The target is a bacterial DUF4242 domain-containing protein.

Target sequence: MPRYLIERDLPGAANLTTEDLAKIARTSNDAVASLGVPYTWVTSYVAGDKIYCVHEAQDAETIREHARRGGFPCTLVAEVTNEFGPQTADLMPAR

Starting nanobody (VHH) sequence: EVQLVESGGGLVQPGRSLTLSCAASGFIVSENIVGWYRQAPGKQRELVAAIWEKTATYADSVKGRFTISRDNAKNSIYLQMNSLRPEDTALYYCAKANENVLFSPAAEDVAYWGQGTQVTVSS

Structure prediction before any mutation:
């Protein structure tokens, strides 16, 4: 399934407690279950007044429907076309 | 019995400010998703701002101009409306959303509505 990066504008997000995050997670899991199609919530990061989520779904419309069902802001939905990190350098040894 | 009573609407000139208040009873505001919606003539009711815990969400058209807040002691929510524009003219509703949504509930996710308070922005 395609992987998506979602940006969510949420003023006050930096102040969310662990209890708040647990409620958010339950709401997200319930929204996922309600979709009736394959859907994976991979992880989410709270950074300043934003939440960045990584989800996997058939298409961007499924990502937006999940957001609508849970009431989650959905500022940007971008398909992840590539992922890389420090170990990527090891795939192409220096000349 | 859940009740939501809005106040603070009126006629104001463009560029001015207005504060709406909503007194809630029958539920605890700080434990719920609550917010402000508006309906202009001939249009659908739309979310303006919602508050949950320490977070708030805003419609794009009001970001930077409107601020939602909550007073837990008075069990009330407020909408501070700055830099008002003629397109902000609408009937404004206080609302409590269903428990199965967070942050940005659509109008169809609202469990209880207030009666509304009119805001008119005109020269």
């Amino acid at each position: 399934m395609p992987r998506y990066l979602i940006e969510r504008d949420l003023p006050g997000a930096a102040n969310l407690t662990t209890e708040d995050l647990a409620k958010i997670a339950r709401t997200s899991n319930d929204a996922v279950a309600s979709l009736g199609v394959p859907y994976t919530w991979v992880t989410s990061y709270v950074a300043g007044d934003k939440i960045y989520c990584v989800h996997e779904a058939q298409d961007a419309e499924t990502i937006r429907e999940h957001a609508r069902r849970g009431g989650f802001p959905c500022t940007l939905v971008a398909e992840v076309t590539n992922e890389f990190g420090p170990q990527t350098a090891d795939l192409m040894p220096a000349r | 019995e859940v009740q939501l009573v809005e106040s603070g609407g009126g006629l104001v000139q463009p560029g001015r400010s207005l504060t709406l208040s909503c007194a809630a009873s029958g539920f605890i505001v700080s434990e719920n998703i609550v917010g402000w919606y508006r309906q202009a003539p001939g249009k659908q009711r739309e979310l303006v701002a919602a508050i949950w815990e320490k977070t708030a969400t805003y419609a794009d058209s009001v970001k930077g101009r409107f601020t939602i807040s909550r007073d837990n002691a008075k069990n009330s929510i407020y909408l501070q409306m700055n830099s008002l524009r003629p397109e902000d003219t609408a009937l404004y509703y206080c609302a409590k959303a269903n428990e199965n949504v967070l942050f940005s509930p659509a109008a169809e996710d609202v469990a209880y509505w207030g009666q509304g308070t009119q805001v008119t922005v005109s020269s």

All structures and binding effects described here are computed predictions, and none was measured in an experiment.

The first variant carried E53S, in the binder's CDR2, where Glu53 lay against Asp20 on a target helix. The mutation was predicted to be advantageous. Ser53 formed a hydrogen bond with Asp20, so the gain probably came from replacing two neighboring negative charges with a compatible pair, a small hydroxyl and a carboxylate. This variant became the parent, the design on which further mutations were made.

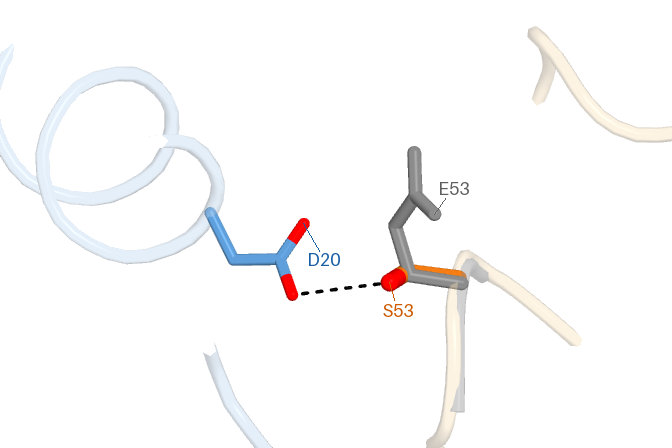
Close-up of E53S beside target Asp20, with the old side chain in gray, the new one in orange and the target residue in blue. In every panel, a dashed line is a polar contact in that particular model; the discussion ignores those that don't recur across predictions.

E31K reversed the charge of Glu31, a CDR1 residue with no consistent contact with the target. It was predicted to be severely damaging, and the parent was kept. The nanobody could no longer be placed on the target with confidence. The contacts do not explain this, although a charge reversal can alter loop shape or longer-range electrostatics.

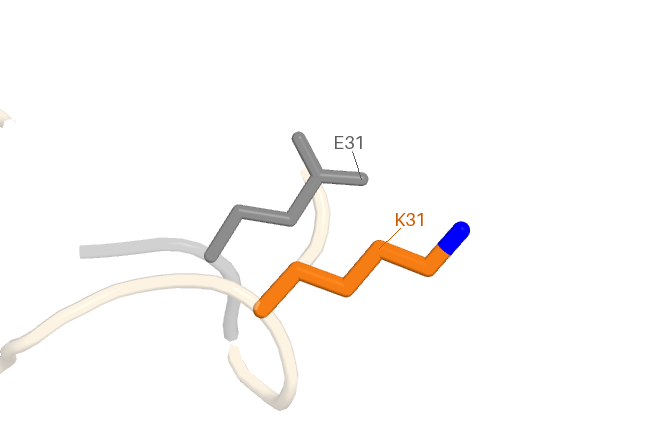
Close-up of E31K, with no target residue near enough to be drawn.

In CDR2, T55E replaced a threonine that rested on the target's Leu10, Gly12 and Leu16. This was predicted to be highly damaging and was not kept. No reliable binding pose emerged. That target loop offers mostly nonpolar surface, and a glutamate pressed against it would probably give up water without finding a partner for its charge.

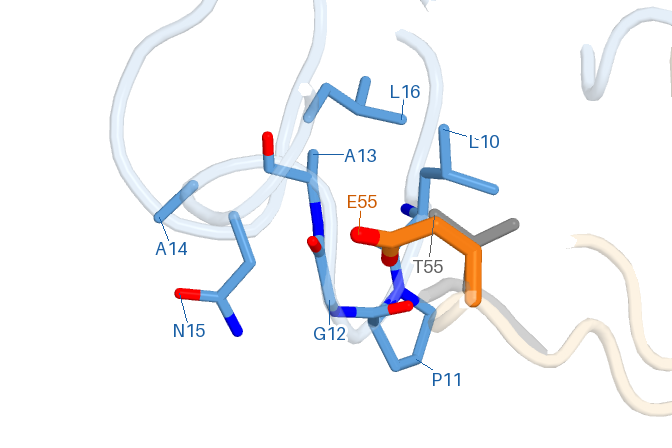
T55E laid onto the parent's pose, with the target stretch from Leu10 to Leu16.

W52K changed the CDR2 tryptophan that lay across Asp20, Lys23 and Ile24 of the target helix. The prediction was that it would be strongly damaging, so Trp52 stayed. The modelled complex was too uncertain to read contacts from. Lysine lacks the broad, flat face of tryptophan, and it may also have been repelled by the target's Lys23.

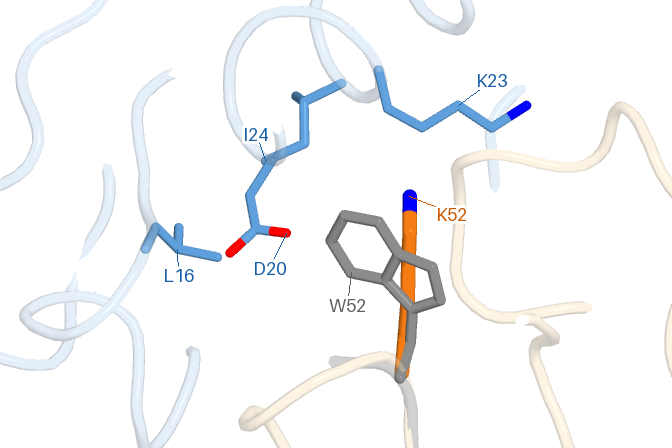
W52K laid onto the parent's pose, with target Leu16, Asp20, Lys23 and Ile24.

T55V exchanged the hydroxyl of binder Thr55 for a methyl group, next to target Leu10, Gly12 and Leu16. It was predicted to be tolerated, with essentially no change, and the parent kept its threonine. Val55 touched both leucines but no longer Gly12. Valine and threonine are nearly the same size, which suggests that removing polarity without adding reach offered little here.

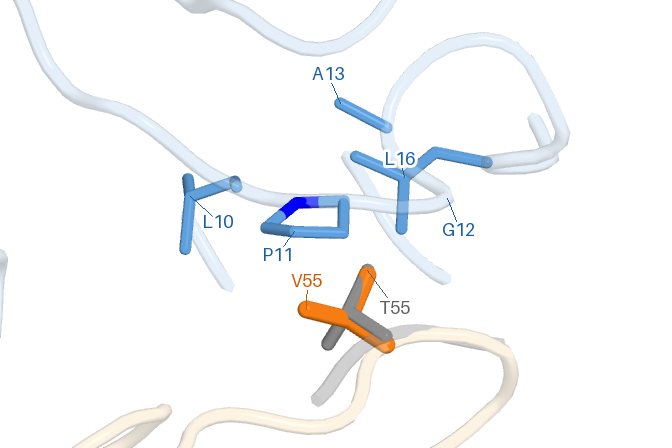
Close-up of T55V with target Leu10, Pro11, Gly12, Ala13 and Leu16.

In CDR3, F103W enlarged a phenylalanine that nestled among the target's Leu10, Ile24, Phe72 and Pro73. The mutation was predicted to be severely damaging and was dropped. The variant had no dependable placement on the target. A likely reading is that this hydrophobic pocket accommodates a phenyl ring but has no room for the wider indole.

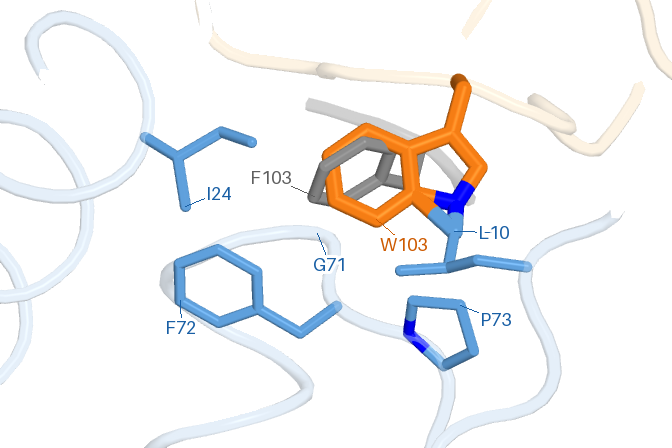
Close-up of F103W among target Leu10, Ile24, Gly71, Phe72 and Pro73.

Next door, L102F altered a leucine whose side chain met target Lys23, Ile24 and Thr27 while its backbone hydrogen-bonded to that of Gly70. Phenylalanine was predicted to be very damaging, and the parent stood. Again, no trustworthy pose was found. Both residues are hydrophobic, so shape was the probable cause: a rigid ring may not settle against the helix as a branched leucine does.

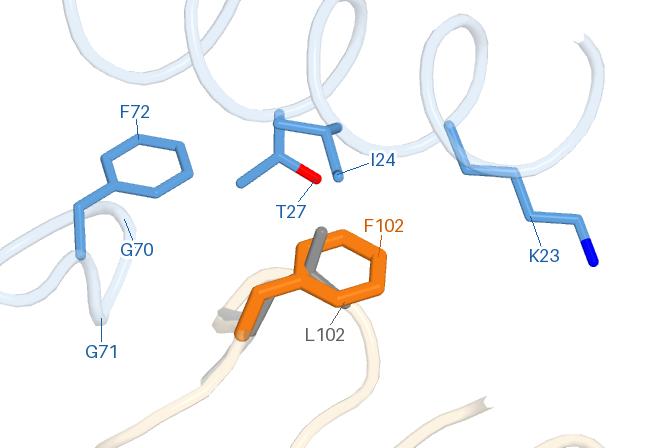
Close-up of L102F with target Lys23, Ile24, Thr27 and Gly70 to Phe72.

S104Y changed a CDR3 serine whose contact was a backbone-to-backbone hydrogen bond with target Gly71. It was predicted to be advantageous. Tyr104 preserved that bond and also leaned on target Pro73. Aromatic rings often stack well on proline, and the fit of this particular ring seems to have outweighed losses in CDR2, where Thr55 left target Leu16 and Ala56 lost its backbone hydrogen bond to target Pro11. The parent was now E53S+S104Y.

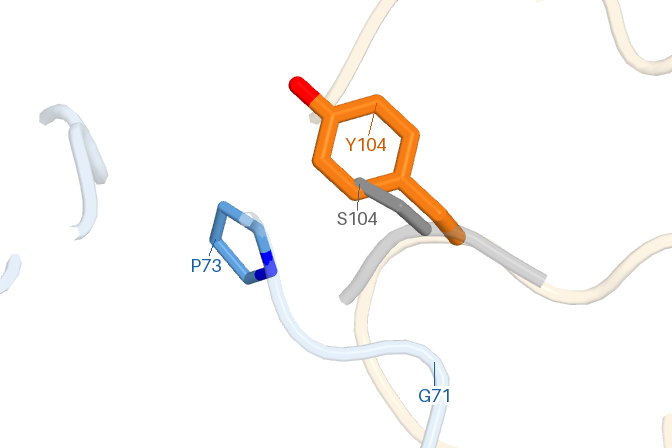
Close-up of S104Y with target Gly71 and Pro73.

W52F put a smaller aromatic residue where binder Trp52 covered target Asp20, Lys23 and Ile24. This variant was predicted to be damaging and was set aside. Phe52 reached the same residues, but a backbone hydrogen bond that the parent made from binder Glu99 to target Lys23 disappeared. The larger tryptophan ring may cover the helix more fully and help hold Lys23 in position.

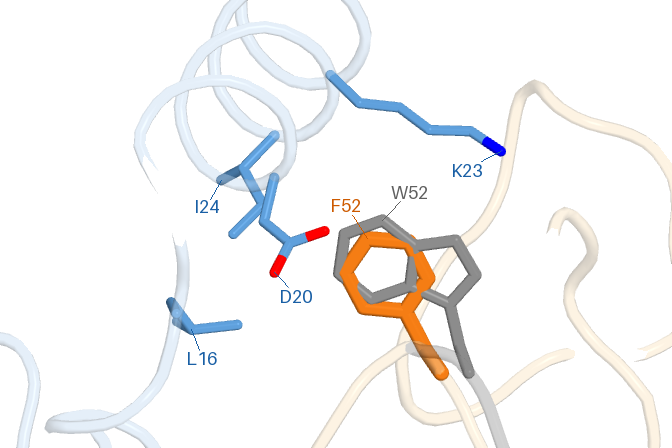
Close-up of W52F with target Leu16, Asp20, Lys23 and Ile24.

V101A shortened a CDR3 valine that sat against target Gly70. The change was predicted to be strongly damaging, so valine remained. Ala101 only grazed target Arg69, Gly70 and Gly71. Binder Phe103 gained a backbone hydrogen bond with Gly71, while binder Glu99 lost its bond to Lys23. Because glycine has no side chain to offer, close packing at this spot probably depends on bulk supplied by the binder.

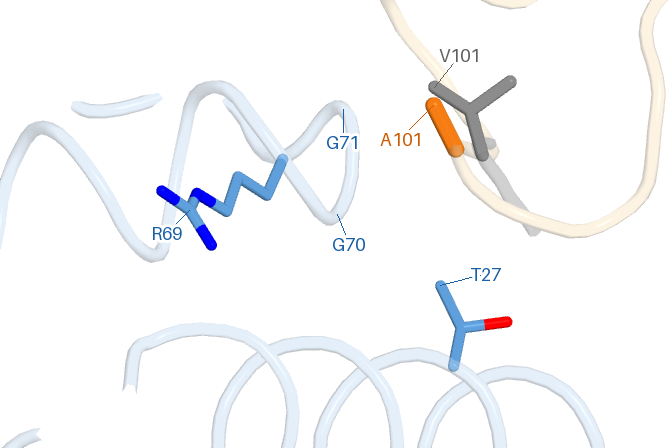
Close-up of V101A with target Thr27, Arg69, Gly70 and Gly71.

T55I replaced binder Thr55, which in the current parent touched only target Leu10. Isoleucine was predicted to be advantageous. It kept Leu10 and extended to Gly12 and Leu16 as well. With one more carbon than valine and none of glutamate's charge, it plausibly had both the reach and the chemistry for this nonpolar loop, though those alternatives were tried in an earlier parent. E53S+T55I+S104Y became the parent.

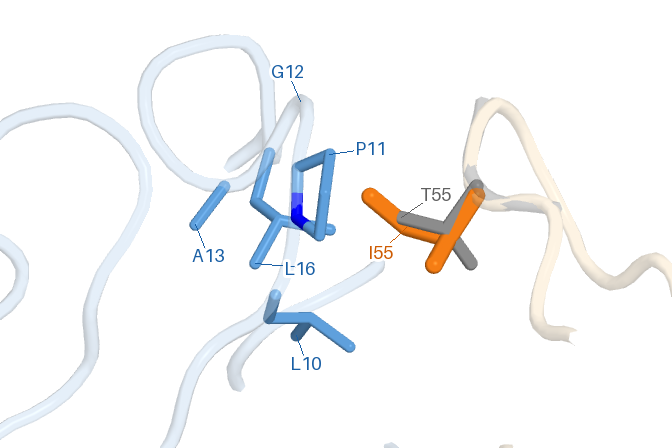
Close-up of T55I with target Leu10, Pro11, Gly12, Ala13 and Leu16.

Y104S restored the starting serine in place of Tyr104, which bonded to the backbone of target Gly71 and rested on Pro73. The reversal was predicted to be highly damaging, and tyrosine was retained. Ser104 held the backbone bond but did not reach Pro73, supporting the idea that the tyrosine side chain made a contribution of its own.

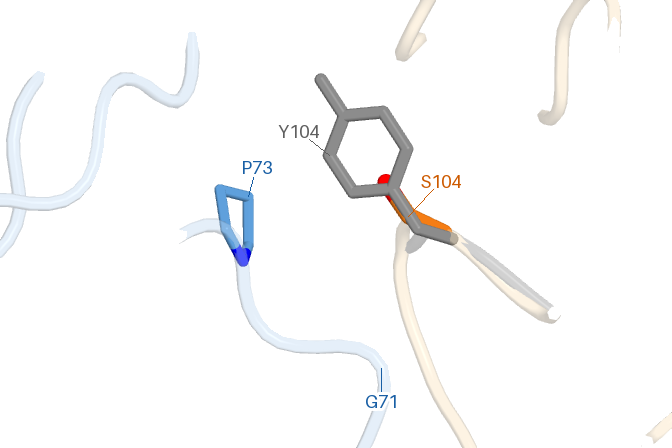
Close-up of Y104S with target Gly71 and Pro73.

Y104N placed a small amide at the same site, where tyrosine met target Gly71 and Pro73. It too was predicted to be severely damaging and was not adopted. Asn104 made only the backbone bond to Gly71, and was probably too short and polar to substitute for a ring against the proline.

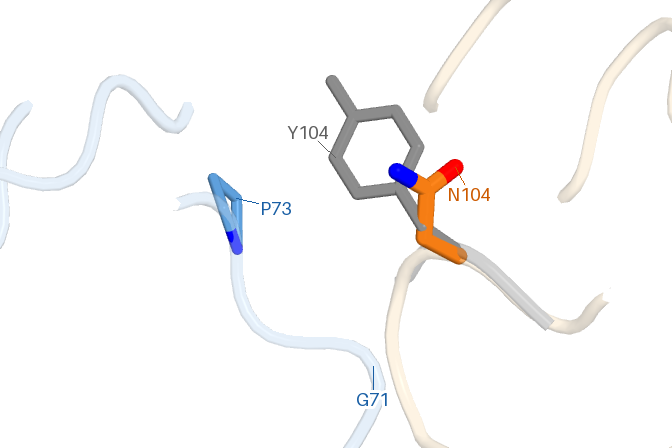
Close-up of Y104N with target Gly71 and Pro73.

L102S introduced a small polar residue where binder Leu102 contacted target Lys23, Ile24 and Thr27 and bonded to the Gly70 backbone. The effect was predicted to be very damaging, leaving the parent unchanged. Ser102 kept the backbone bond and touched target Phe72, but let go of the helix. Binder Glu99 also lost its bond to Lys23, and binder Val101 came away from Gly70, suggesting that leucine helped seat the surrounding stretch of CDR3.

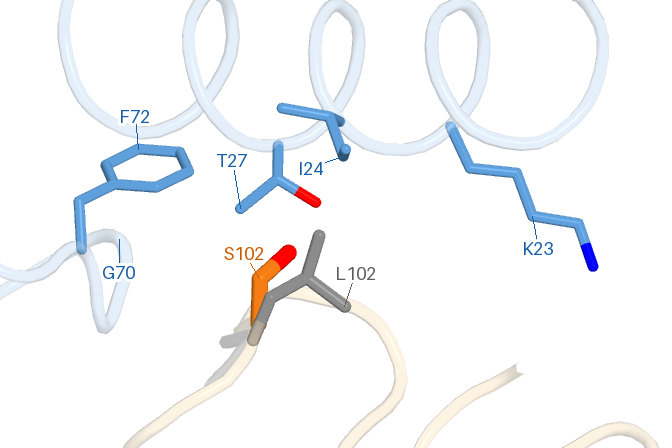
Close-up of L102S with target Lys23, Ile24, Thr27, Gly70 and Phe72.

L102Y swapped the same leucine, between the target helix and Gly70, for tyrosine. This was predicted to be damaging, and leucine stayed. Tyr102 touched only target Lys23 and lacked the backbone bond to Gly70. Binder Asn100 picked up a backbone hydrogen bond to target Thr27, but Trp52 and Glu99 both lost their contacts with Lys23. As with phenylalanine, the ring appeared to be a poor match for the space.

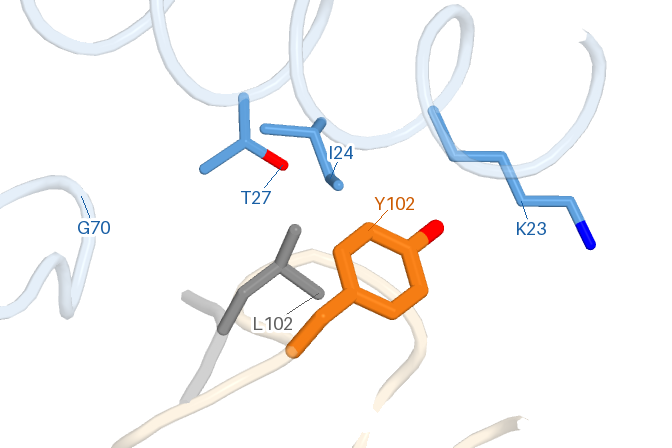
Close-up of L102Y with target Lys23, Ile24, Thr27 and Gly70.

Y104T substituted threonine for the tyrosine lying along target Gly71 and Pro73. The variant was predicted to be damaging and was not carried forward. Thr104 kept the backbone bond and added a side-chain hydrogen bond to the Gly71 backbone, but the Pro73 contact was gone, and binder Ile55 no longer touched target Leu10. The added bond may explain why threonine cost less than serine or asparagine.

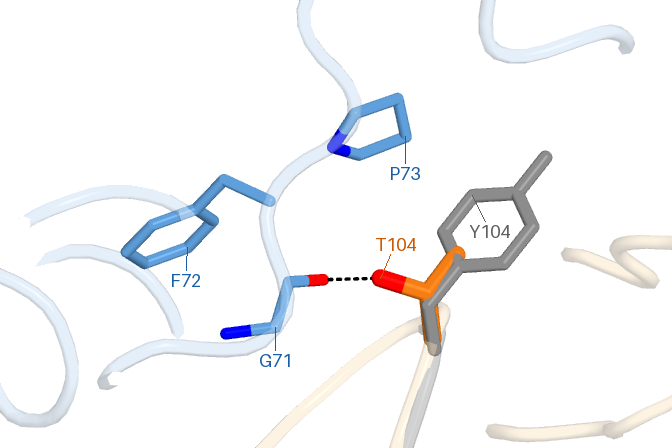
Close-up of Y104T with target Gly71, Phe72 and Pro73.

Y104E brought a negative charge to the place where Tyr104 contacted target Gly71 and Pro73. Glutamate was predicted to be damaging, so the parent held. Both the backbone bond and the Pro73 contact survived. The methylene groups of glutamate can lie against a proline, but a flexible, charged chain presumably does so less effectively than tyrosine's ring.

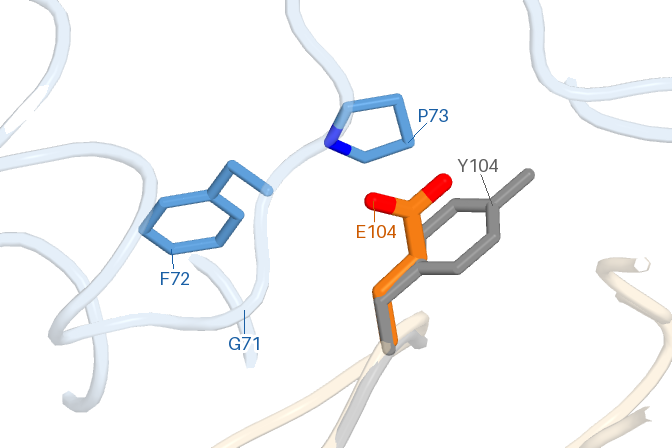
Close-up of Y104E with target Gly71, Phe72 and Pro73.

Y104H exchanged that tyrosine, beside target Gly71 and Pro73, for another aromatic residue. It was predicted to be strongly damaging and was not kept. His104 retained the backbone bond and still touched Pro73, so the contacts alone do not account for so large a loss. Its smaller, more polar ring may be a poorer partner for proline.

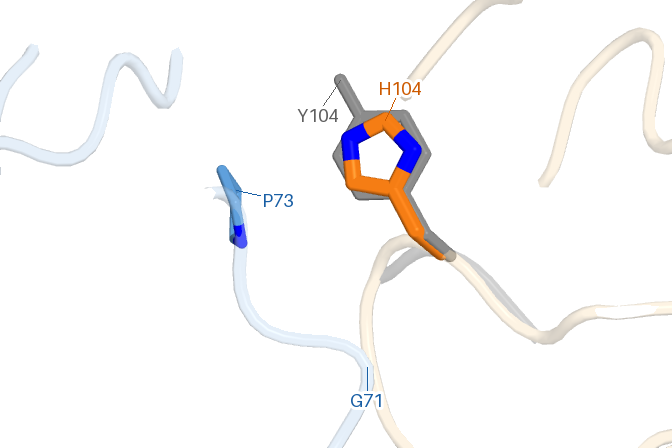
Close-up of Y104H with target Gly71 and Pro73.

The best design of the series was E53S+T55I+S104Y. It was predicted to be far better than the starting nanobody, and its interface was modelled with confidence.

Final sequence: EVQLVESGGGLVQPGRSLTLSCAASGFIVSENIVGWYRQAPGKQRELVAAIWSKIATYADSVKGRFTISRDNAKNSIYLQMNSLRPEDTALYYCAKANENVLFYPAAEDVAYWGQGTQVTVSS

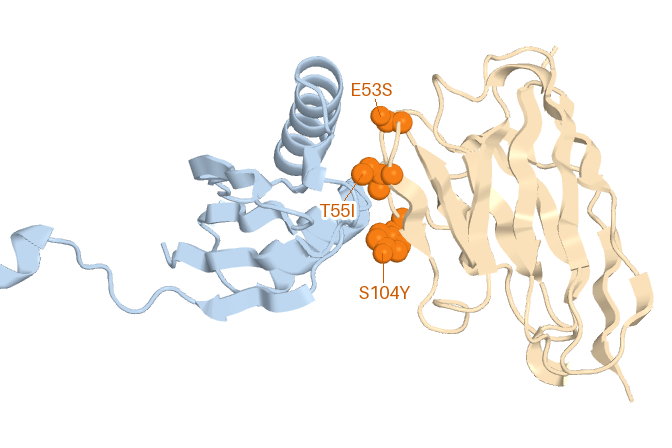
The whole final complex, with the target in pale blue, the binder in pale orange and the side chains changed by E53S+T55I+S104Y as orange spheres.

Against this target, the predictions favor an interface carried by CDR2 and CDR3. In CDR2, they favor the broad ring of Trp52 on the target helix, a small neutral hydrogen-bond donor such as Ser53 beside target Asp20, and the hydrophobic reach of Ile55 toward target Leu10 and Leu16. Binder Lys54 also formed a salt bridge with Asp20 in the final model, though it was never varied. In CDR3, they favor Val101 against target Gly70, a branched aliphatic Leu102 against the helix, Phe103 in the hydrophobic pocket and Tyr104 on target Pro73, with the backbone at positions 102 and 104 hydrogen-bonded to target Gly70 and Gly71.

The predictions argue against glutamate at binder positions 53 and 55, lysine at 31 and 52, smaller side chains at 52, 101, 102 and 104, an aromatic ring at 102 and a larger ring at 103. Overall, they favor largely hydrophobic side chains closely matched to each site in size and shape, with the CDR3 backbone hydrogen bonds left intact.